Engineer: The target is an HTH (helix-turn-helix) domain-containing protein from Bacteroidota, possibly just one domain of it, and the binder is a nanobody.

Target: MTTDIFDRIRRIDLLIRMKGTGTAAELAERLGISRAQVYEYINLMKGLGAPIKYCKYRQSYFYNEEGKFYTCFIHKDAAVLEIPQLHD

Starting nanobody: QVQLQESGGGLVQAGGSLRLSCAASGGTISTYNMGWFRQAPGKEREFVAASLSGDGSAYYADSVRGRFTISRDNAKNTVYLEMNSLKPEDTAVYYCAASDSDGGTLTEPDDYDFWGQGTQVTVSS

Predicted structure:
């Protein structure tokens, strides 16, 4: 389904923030996708500005800078208002 | 443990082609994620192409997609970078890299543990 892509990005984002993704193969198994697709999602998220790195000791992806990935429409007046927090 | 040696660089006219080779020893390339990076004078080392361990899925930087091809020859324990339609902007030292880790993003130098010495590619206008 087309919504599966956004659901996968949100799940990956949550796991990255918790430093609990596992290796690329483990993340692939958890998401029900291929290893190649994991690398594609990770690099898609990086291309959208997420500062994703990988820690060999923790065997997890993590964000190199504080932040979270949003999947929402941002109103043009958002520069004057606080952006709503997304909740799991 | 694995040692990598690049070859095949040189001087070529714009629009020309080169094939770089990366011969591996002390390890079997089939178990490694393999990558090519390049570094031009005054610039940071940048991702060019990668091939995943296992199925060999290839990934390319946007700047080389459609012009460069990464491939493997497991019998010769060698990775290749075929470079076509070369441009002066492709001038750089090209590095072969390997990682036995099942992680990283493929596109960052920090994702790779083993590196070759590099081979110079110069594309004249």
């Amino acid at each position: 389904m087309t919504t599966d892509i956004f659901d996968r990005i949100r799940r990956i984002d949550l796991l990255i923030r918790m430093k609990g993704t596992g290796t690329a193969a483990e993340l692939a198994e958890r998401l029900g996708i291929s290893r190649a697709q994991v690398y594609e999602y990770i690099n898609l998220m990086k291309g959208l500005g997420a500062p994703i790195k990988y820690c060999k000791y923790r065997q997890s992806y993590f964000y190199n800078e504080e932040g979270k990935f949003y999947t929402c429409f941002i109103h043009k007046d958002a520069a004057v208002l606080e952006i709503p927090q997304l909740h799991d | 443990q694995v040692q990598l040696q690049e070859s095949g660089g040189g001087l070529v006219q714009a629009g020309g082609s080169l094939r770089l080779s990366c011969a591996a020893s002390g390890g079997t390339i089939s178990t490694y994620n393999m990558g090519w990076f390049r570094q031009a004078p005054g610039k940071e080392r940048e991702f060019v192409a990668a091939s995943l361990s296992g199925d060999g899925s290839a990934y390319y930087a946007d700047s080389v997609r459609g012009r460069f091809t990464i491939s493997r020859d497991n019998a010769k324990n060698t990775v290749y970078l075929e470079m076509n339609s070369l441009k002066p902007e492709d001038t750089a030292v090209y590095y072969c890299a390997a990682s036995d880790s099942d992680g990283g993003t493929l596109t960052e130098p920090d994702d790779y543990d083993f590196w070759g010495q590099g081979t110079q590619v110069t594309v004249s206008s």

Where is the site?

Analyst: It spans the target's helical residues A24, A25 and R35 through K46, with nearby strands and loops. The nanobody approaches mainly through CDR3 and CDR2. Numbering is sequential along each chain, without an antibody scheme. All structures and binding effects here are inferred by computation, not observed.

Engineer: The first candidate has D102I and L106I, both in CDR3. How does it compare with the start?

Analyst: Predicted affinity is lower, and its placement is uncertain. D102 hydrogen-bonds to target T23 and the A24 and A25 backbone, and forms a salt bridge with R35. Isoleucine has no carboxylate for that job, though L106I may also disturb packing on target Y39.

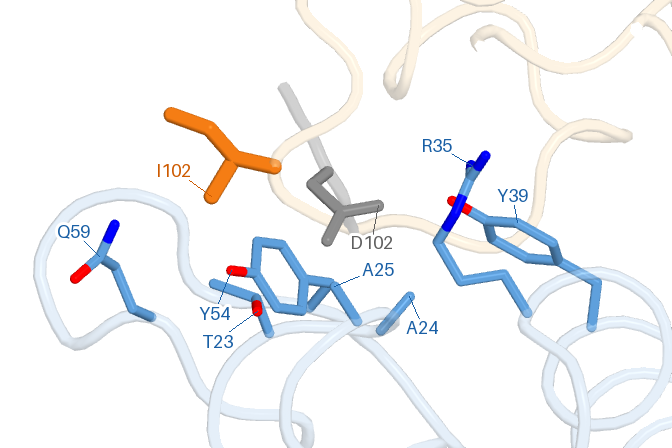
D102I beside target T23, A24, A25 and R35, with the old side chain gray, the new one orange and target residues blue. Here and below, any dashes link polar atoms that lie close in one sampled model; the description keeps to bonds found in a majority of the models.

Engineer: What about L52I in CDR2 with G104K in CDR3?

Analyst: They are predicted to destabilize the complex greatly, leaving no dependable model. L52 rests against target A36 and Y39, while G104's backbone hydrogen-bonds to target Y61. A long, charged lysine may be hard to accommodate there.

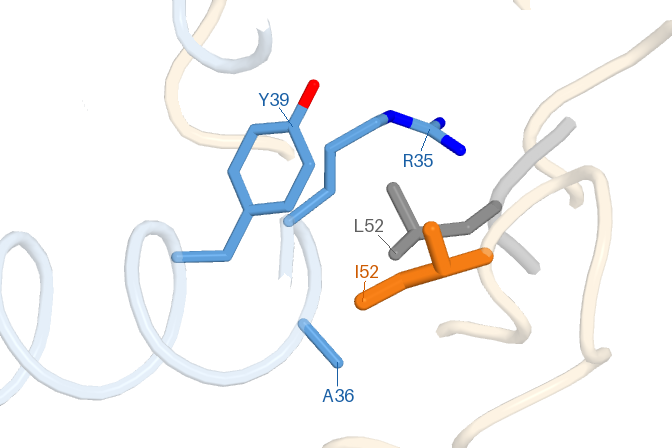
L52I near target R35, A36 and Y39.

Engineer: And G104F with D110N, also in CDR3?

Analyst: Predicted affinity is far lower, with no clear binding geometry. D110 only grazes target K53, so I suspect the bulky ring at 104 more than the lost charge.

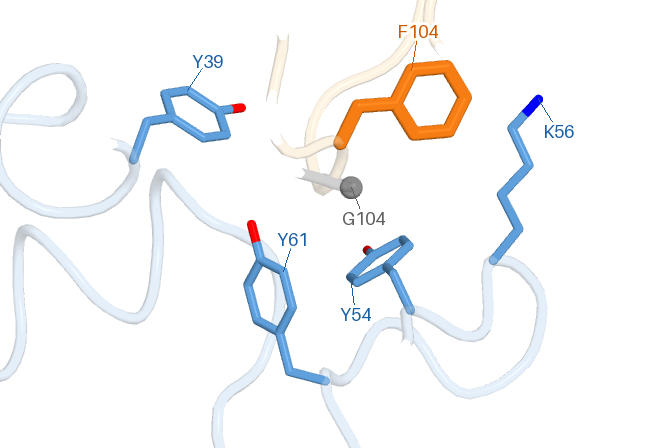
G104F among target Y39, Y54, K56 and Y61.

Engineer: Suppose we combine D102L and G104L.

Analyst: That is predicted to impair binding severely. The docking is unresolved, but leucine cannot reproduce D102's side-chain hydrogen bonds or its pairing with target R35.

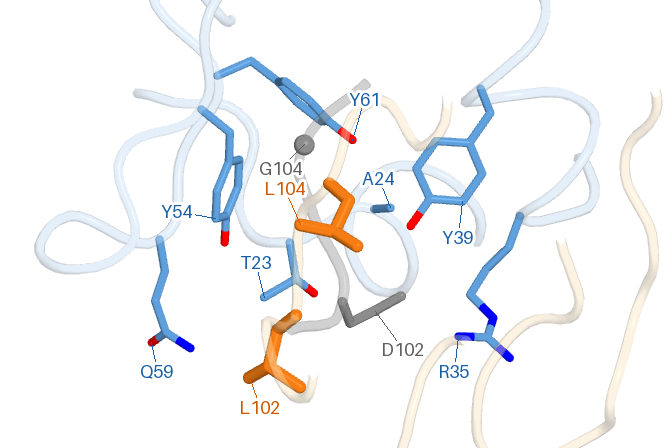
D102L and G104L with target T23, A24, R35, Y39 and Y61.

Engineer: How does S53T in CDR2 fare with G104T?

Analyst: Predicted affinity falls, and the arrangement is doubtful. S53 hydrogen-bonds to target R35 through both backbone and side chain. Threonine retains a hydroxyl, but its branching could disturb the geometry at either position.

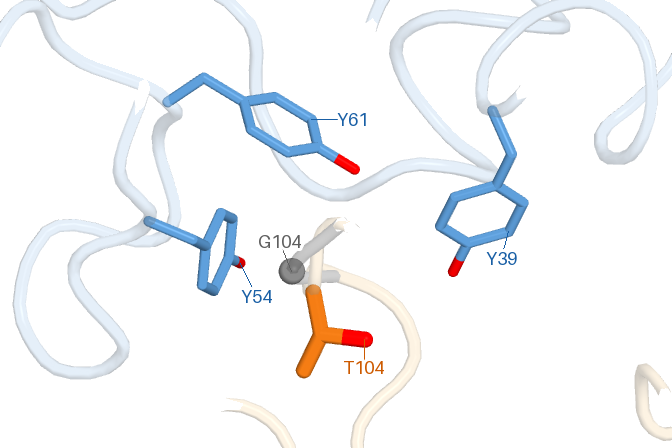
G104T near target Y39, Y54 and Y61.

Engineer: Next is S53R with G103N in CDR3.

Analyst: The pair is predicted to destabilize the complex strongly, and no convincing fit emerges. Arginine could repel target R35, while asparagine may crowd the spot where G103's backbone bonds to target Y39.

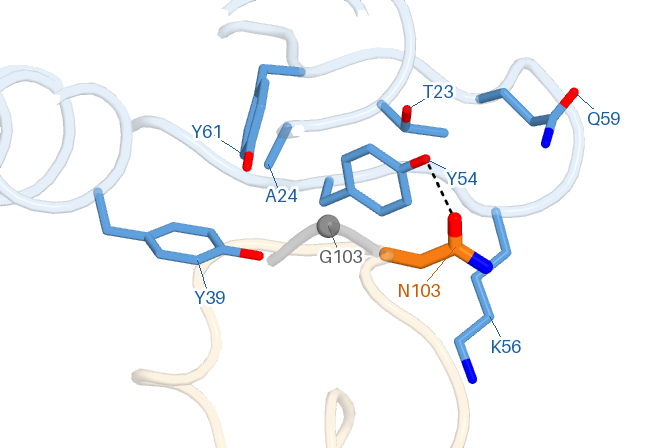
G103N amid target T23, A24, Y39 and Y54.

Engineer: What do L52W and G103V do?

Analyst: Predicted affinity drops sharply. Both add bulk at positions touching target Y39, so crowding is plausible, although the variant cannot be placed reliably.

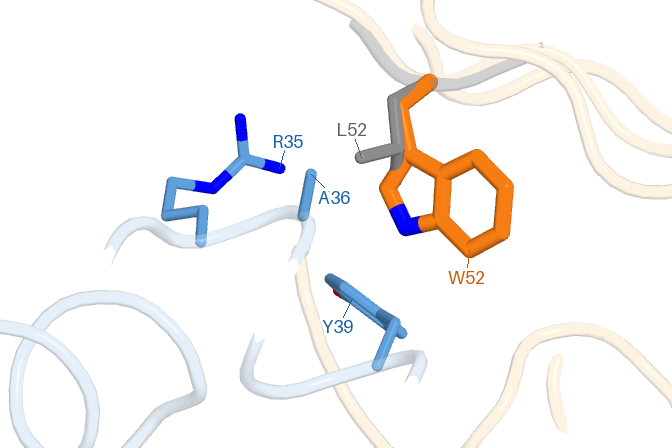
L52W, laid onto the earlier design's pose, by target R35, A36 and Y39.

Engineer: And G104L with T107I, both in CDR3?

Analyst: They are predicted to impair binding. Isoleucine lacks the hydroxyl that T107 offers target N43, but without a trustworthy structure, either mutation could be responsible.

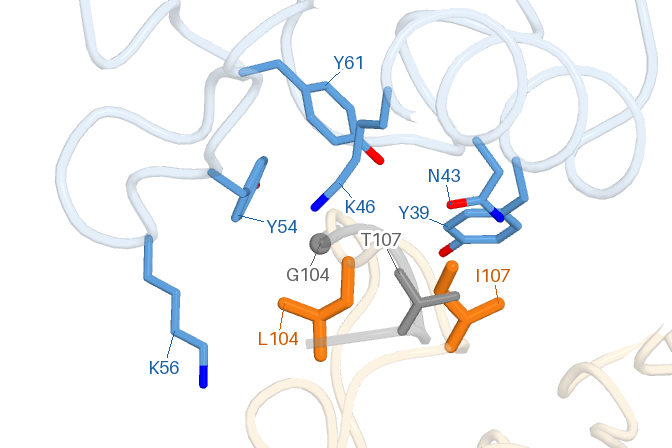
G104L and T107I with target Y39, N43, K46 and Y61.

Engineer: Then D102V with G103R?

Analyst: Predicted affinity is much lower, and the orientation is unsettled. Removing an acid and adding a base near target R35 probably makes a poor electrostatic match. The start remains the best design so far.

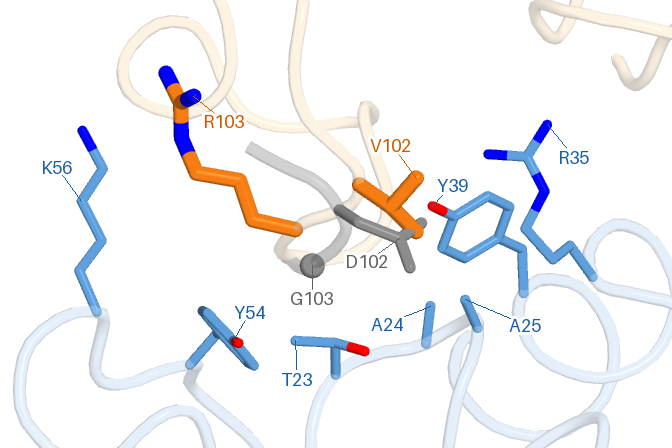
D102V and G103R near target T23, A24, R35 and Y39.

Engineer: What happens with S101V and T105I in CDR3?

Analyst: They are predicted to stabilize the complex, and both carry forward. V101 keeps serine's contact with target K56 and adds Y54. T105 packed against target I42 and K46 and hydrogen-bonded to N43 and K46, whereas I105 lies against K46, I52, K53 and Y61. Rings and lysine stems offer nonpolar surface, which may explain the gain.

Meanwhile, D102 gains a backbone bond to target Y54 but stops packing on A25, and T107 loses its bond to target N43.

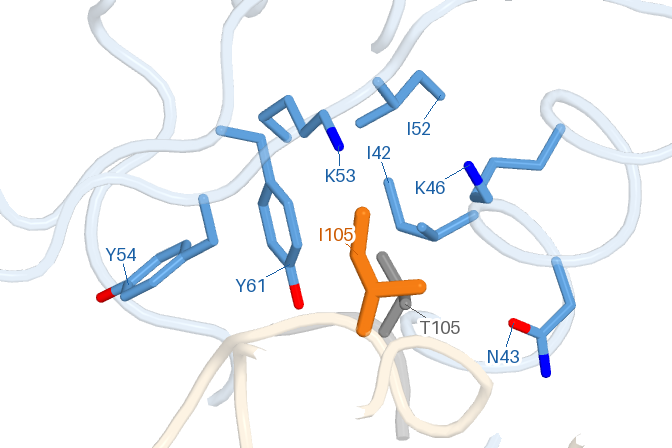
T105I among target I42, K46, I52, K53 and Y61.

Engineer: On that design, what about S53T and D55S in CDR2?

Analyst: Predicted affinity is lower. T53 keeps the backbone bond to target R35 but loses the side-chain one, a likely cost even though D102 regains packing on target A25. Either residue at 55 merely brushes target A36.

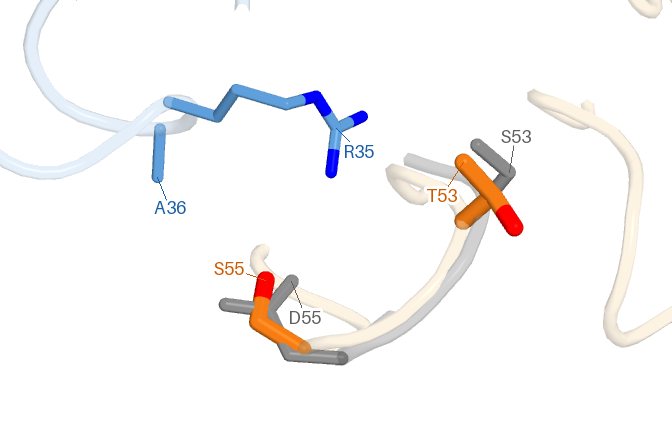
S53T and D55S beside target R35 and A36.

Engineer: How about Y59Q in CDR2 with L106W?

Analyst: This candidate is predicted to impair binding heavily and yields no credible pose. The nanobody's Y59 bonds to the backbone of target A36 and packs against E40. Glutamine removes that ring, while tryptophan may overfill L106's place against target Y39.

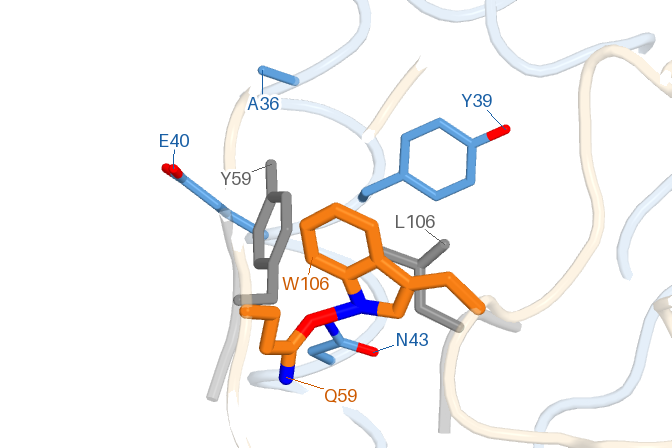
Y59Q and L106W with target A36, Y39, E40 and N43.

Engineer: What if we swap isomers, with L52I and I105L?

Analyst: The swaps are predicted to destabilize the complex. Position 52 keeps its partners, but L105 trades target Y61 for I42, and the nanobody's Y59 loses its bond to target A36. Shape seems to matter beyond hydrophobicity.

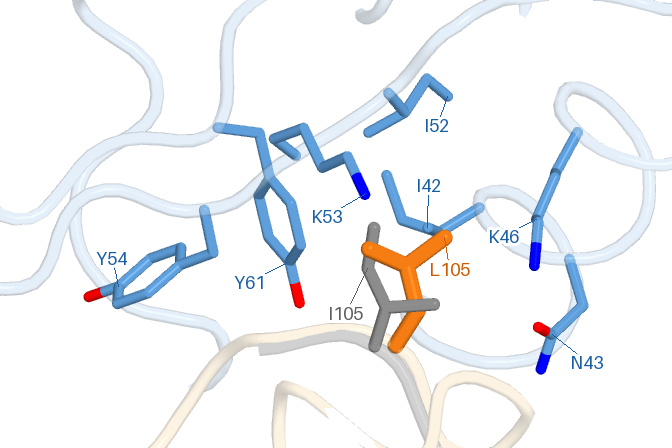
I105L among target I42, K46, I52, K53 and Y61.

Engineer: And D102E with G104F?

Analyst: Predicted affinity is far lower, with the interface undefined. Glutamate keeps the charge but may overreach aspartate's partners, target T23, A24, A25 and R35. The phenylalanine could equally be responsible.

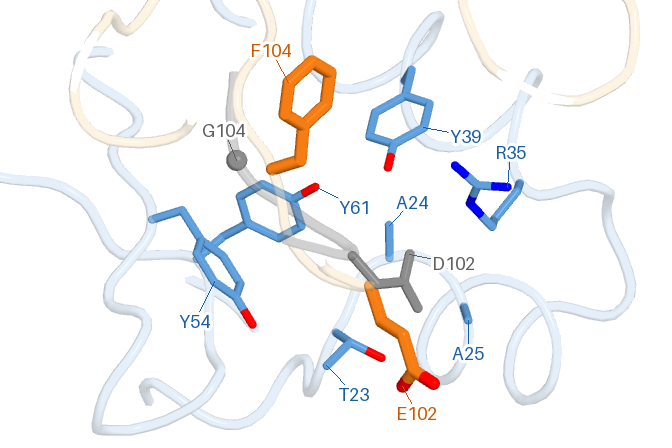
D102E and G104F near target T23, A24, R35, Y54 and Y61.

Engineer: Next come Y59F and T107S.

Analyst: They are predicted to improve binding, giving a new best design so far. F59 gives up the hydrogen bond to target A36, keeps E40 and adds packing on Y39, which may compensate. T107 skimmed target N43 and K46, and S107 skims only K46. Their separate contributions are unknown.

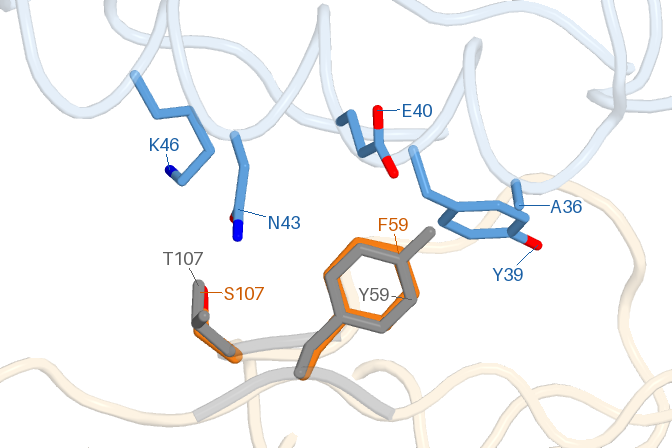
Y59F and T107S with target A36, Y39, E40, N43 and K46.

Engineer: What about N33M in CDR1 with D55S?

Analyst: Predicted affinity is essentially unchanged, so neither is kept. N33's hydrogen bond to target Y39 disappears, as does D55's slight contact with target A36, suggesting that neither contributes much.

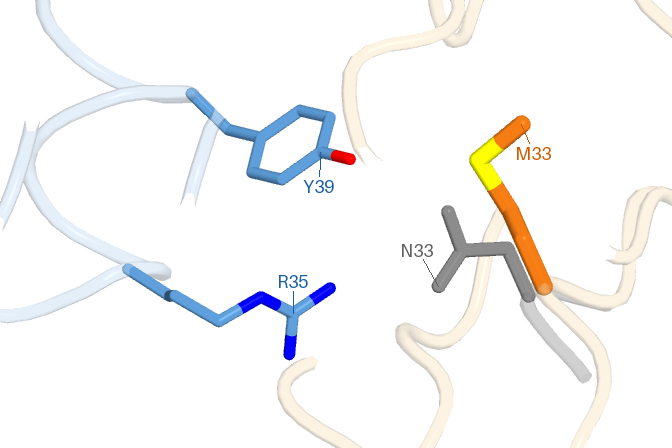
N33M near target R35 and Y39.

Engineer: How do G104I and E108D, in CDR3, fare?

Analyst: Predicted affinity is higher, and both are retained. E108, initially paired with target K46, has no stable partner by this stage, while the shorter D108 forms a salt bridge with target K53. I104 loses glycine's backbone bond to target Y61 and only lightly meets Y39 and Y54. D102 adds bonds to target Y39 and the A24 backbone, while D113 loses its salt bridge with target K56.

So 104 can accept a side chain. The contacts don't show whether isoleucine's shape or the changed surroundings allow it.

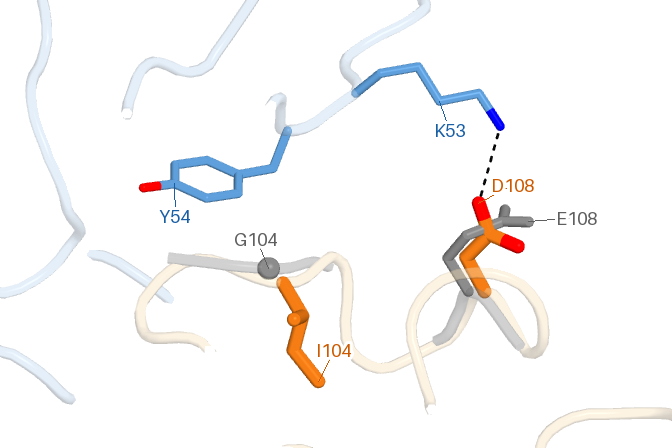
G104I and E108D by target K53 and Y54.

Engineer: And D55L with L106I?

Analyst: This combination is predicted to impair binding and is set aside. L55 drifts from target A36, while I106 still packs on target Y39. N33 gains a bond to target R35, but D102 loses one to the target's A24 backbone, which may be the cost.

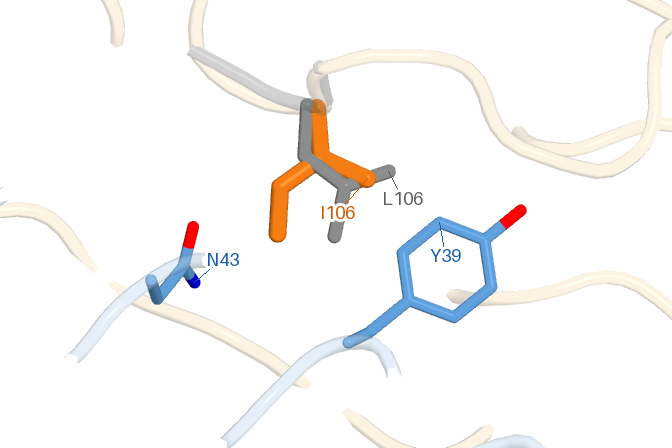
L106I beside target Y39 and N43.

Engineer: What about I105S with D108K?

Analyst: They are predicted to destabilize the complex drastically, leaving its structure uncertain. Serine is probably too small and polar to replace I105's packing, and lysine puts like charge where D108 pairs with target K53.

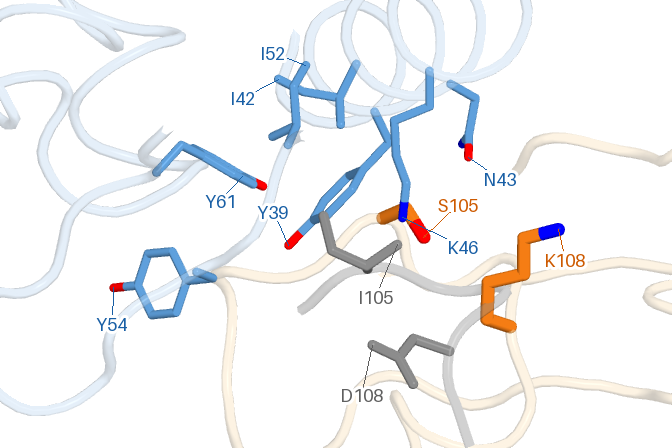
I105S and D108K with target I42, K46, I52 and Y61.

Engineer: Which design is best overall?

Analyst: The one carrying Y59F, S101V, G104I, T105I, T107S and E108D. Its predicted affinity is far higher than the start's, and its interface is modelled with confidence.

Final nanobody: QVQLQESGGGLVQAGGSLRLSCAASGGTISTYNMGWFRQAPGKEREFVAASLSGDGSAFYADSVRGRFTISRDNAKNTVYLEMNSLKPEDTAVYYCAASDVDGIILSDPDDYDFWGQGTQVTVSS

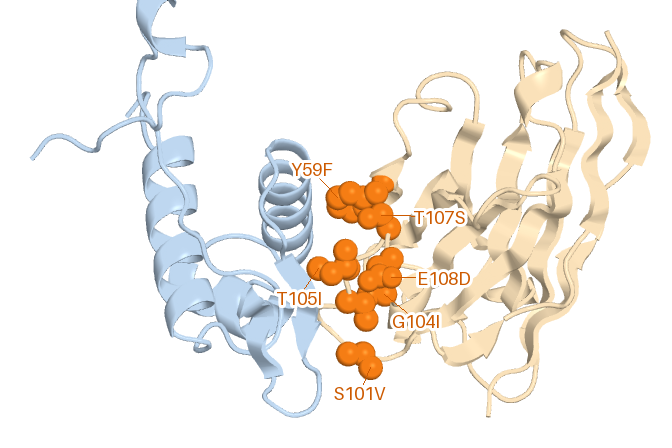
The final complex, with the target pale blue, the binder pale orange and side chains that differ from the start as orange spheres.

Engineer: So what does this target want from a binder?

Analyst: The predictions favor a polar anchor surrounded by well-fitted nonpolar side chains. The anchor is D102, bonding to target T23, A24, A25, R35, Y39 and Y54. S53 also engages target R35, G103's backbone meets target Y39 and Y61, and D108 pairs with target K53.

For packing, they favor I105 against target K46, I52, K53 and Y61, V101 against target Y54 and K56, and L52, F59 and L106 around target Y39.

They disfavor replacing D102 or G103, putting positive charge near target R35 or K53, tryptophan at 52 or 106, and a small polar residue at 105. At 104, only isoleucine appears in a candidate with higher predicted affinity. Since every candidate changes two positions, these preferences remain inferences from pairs.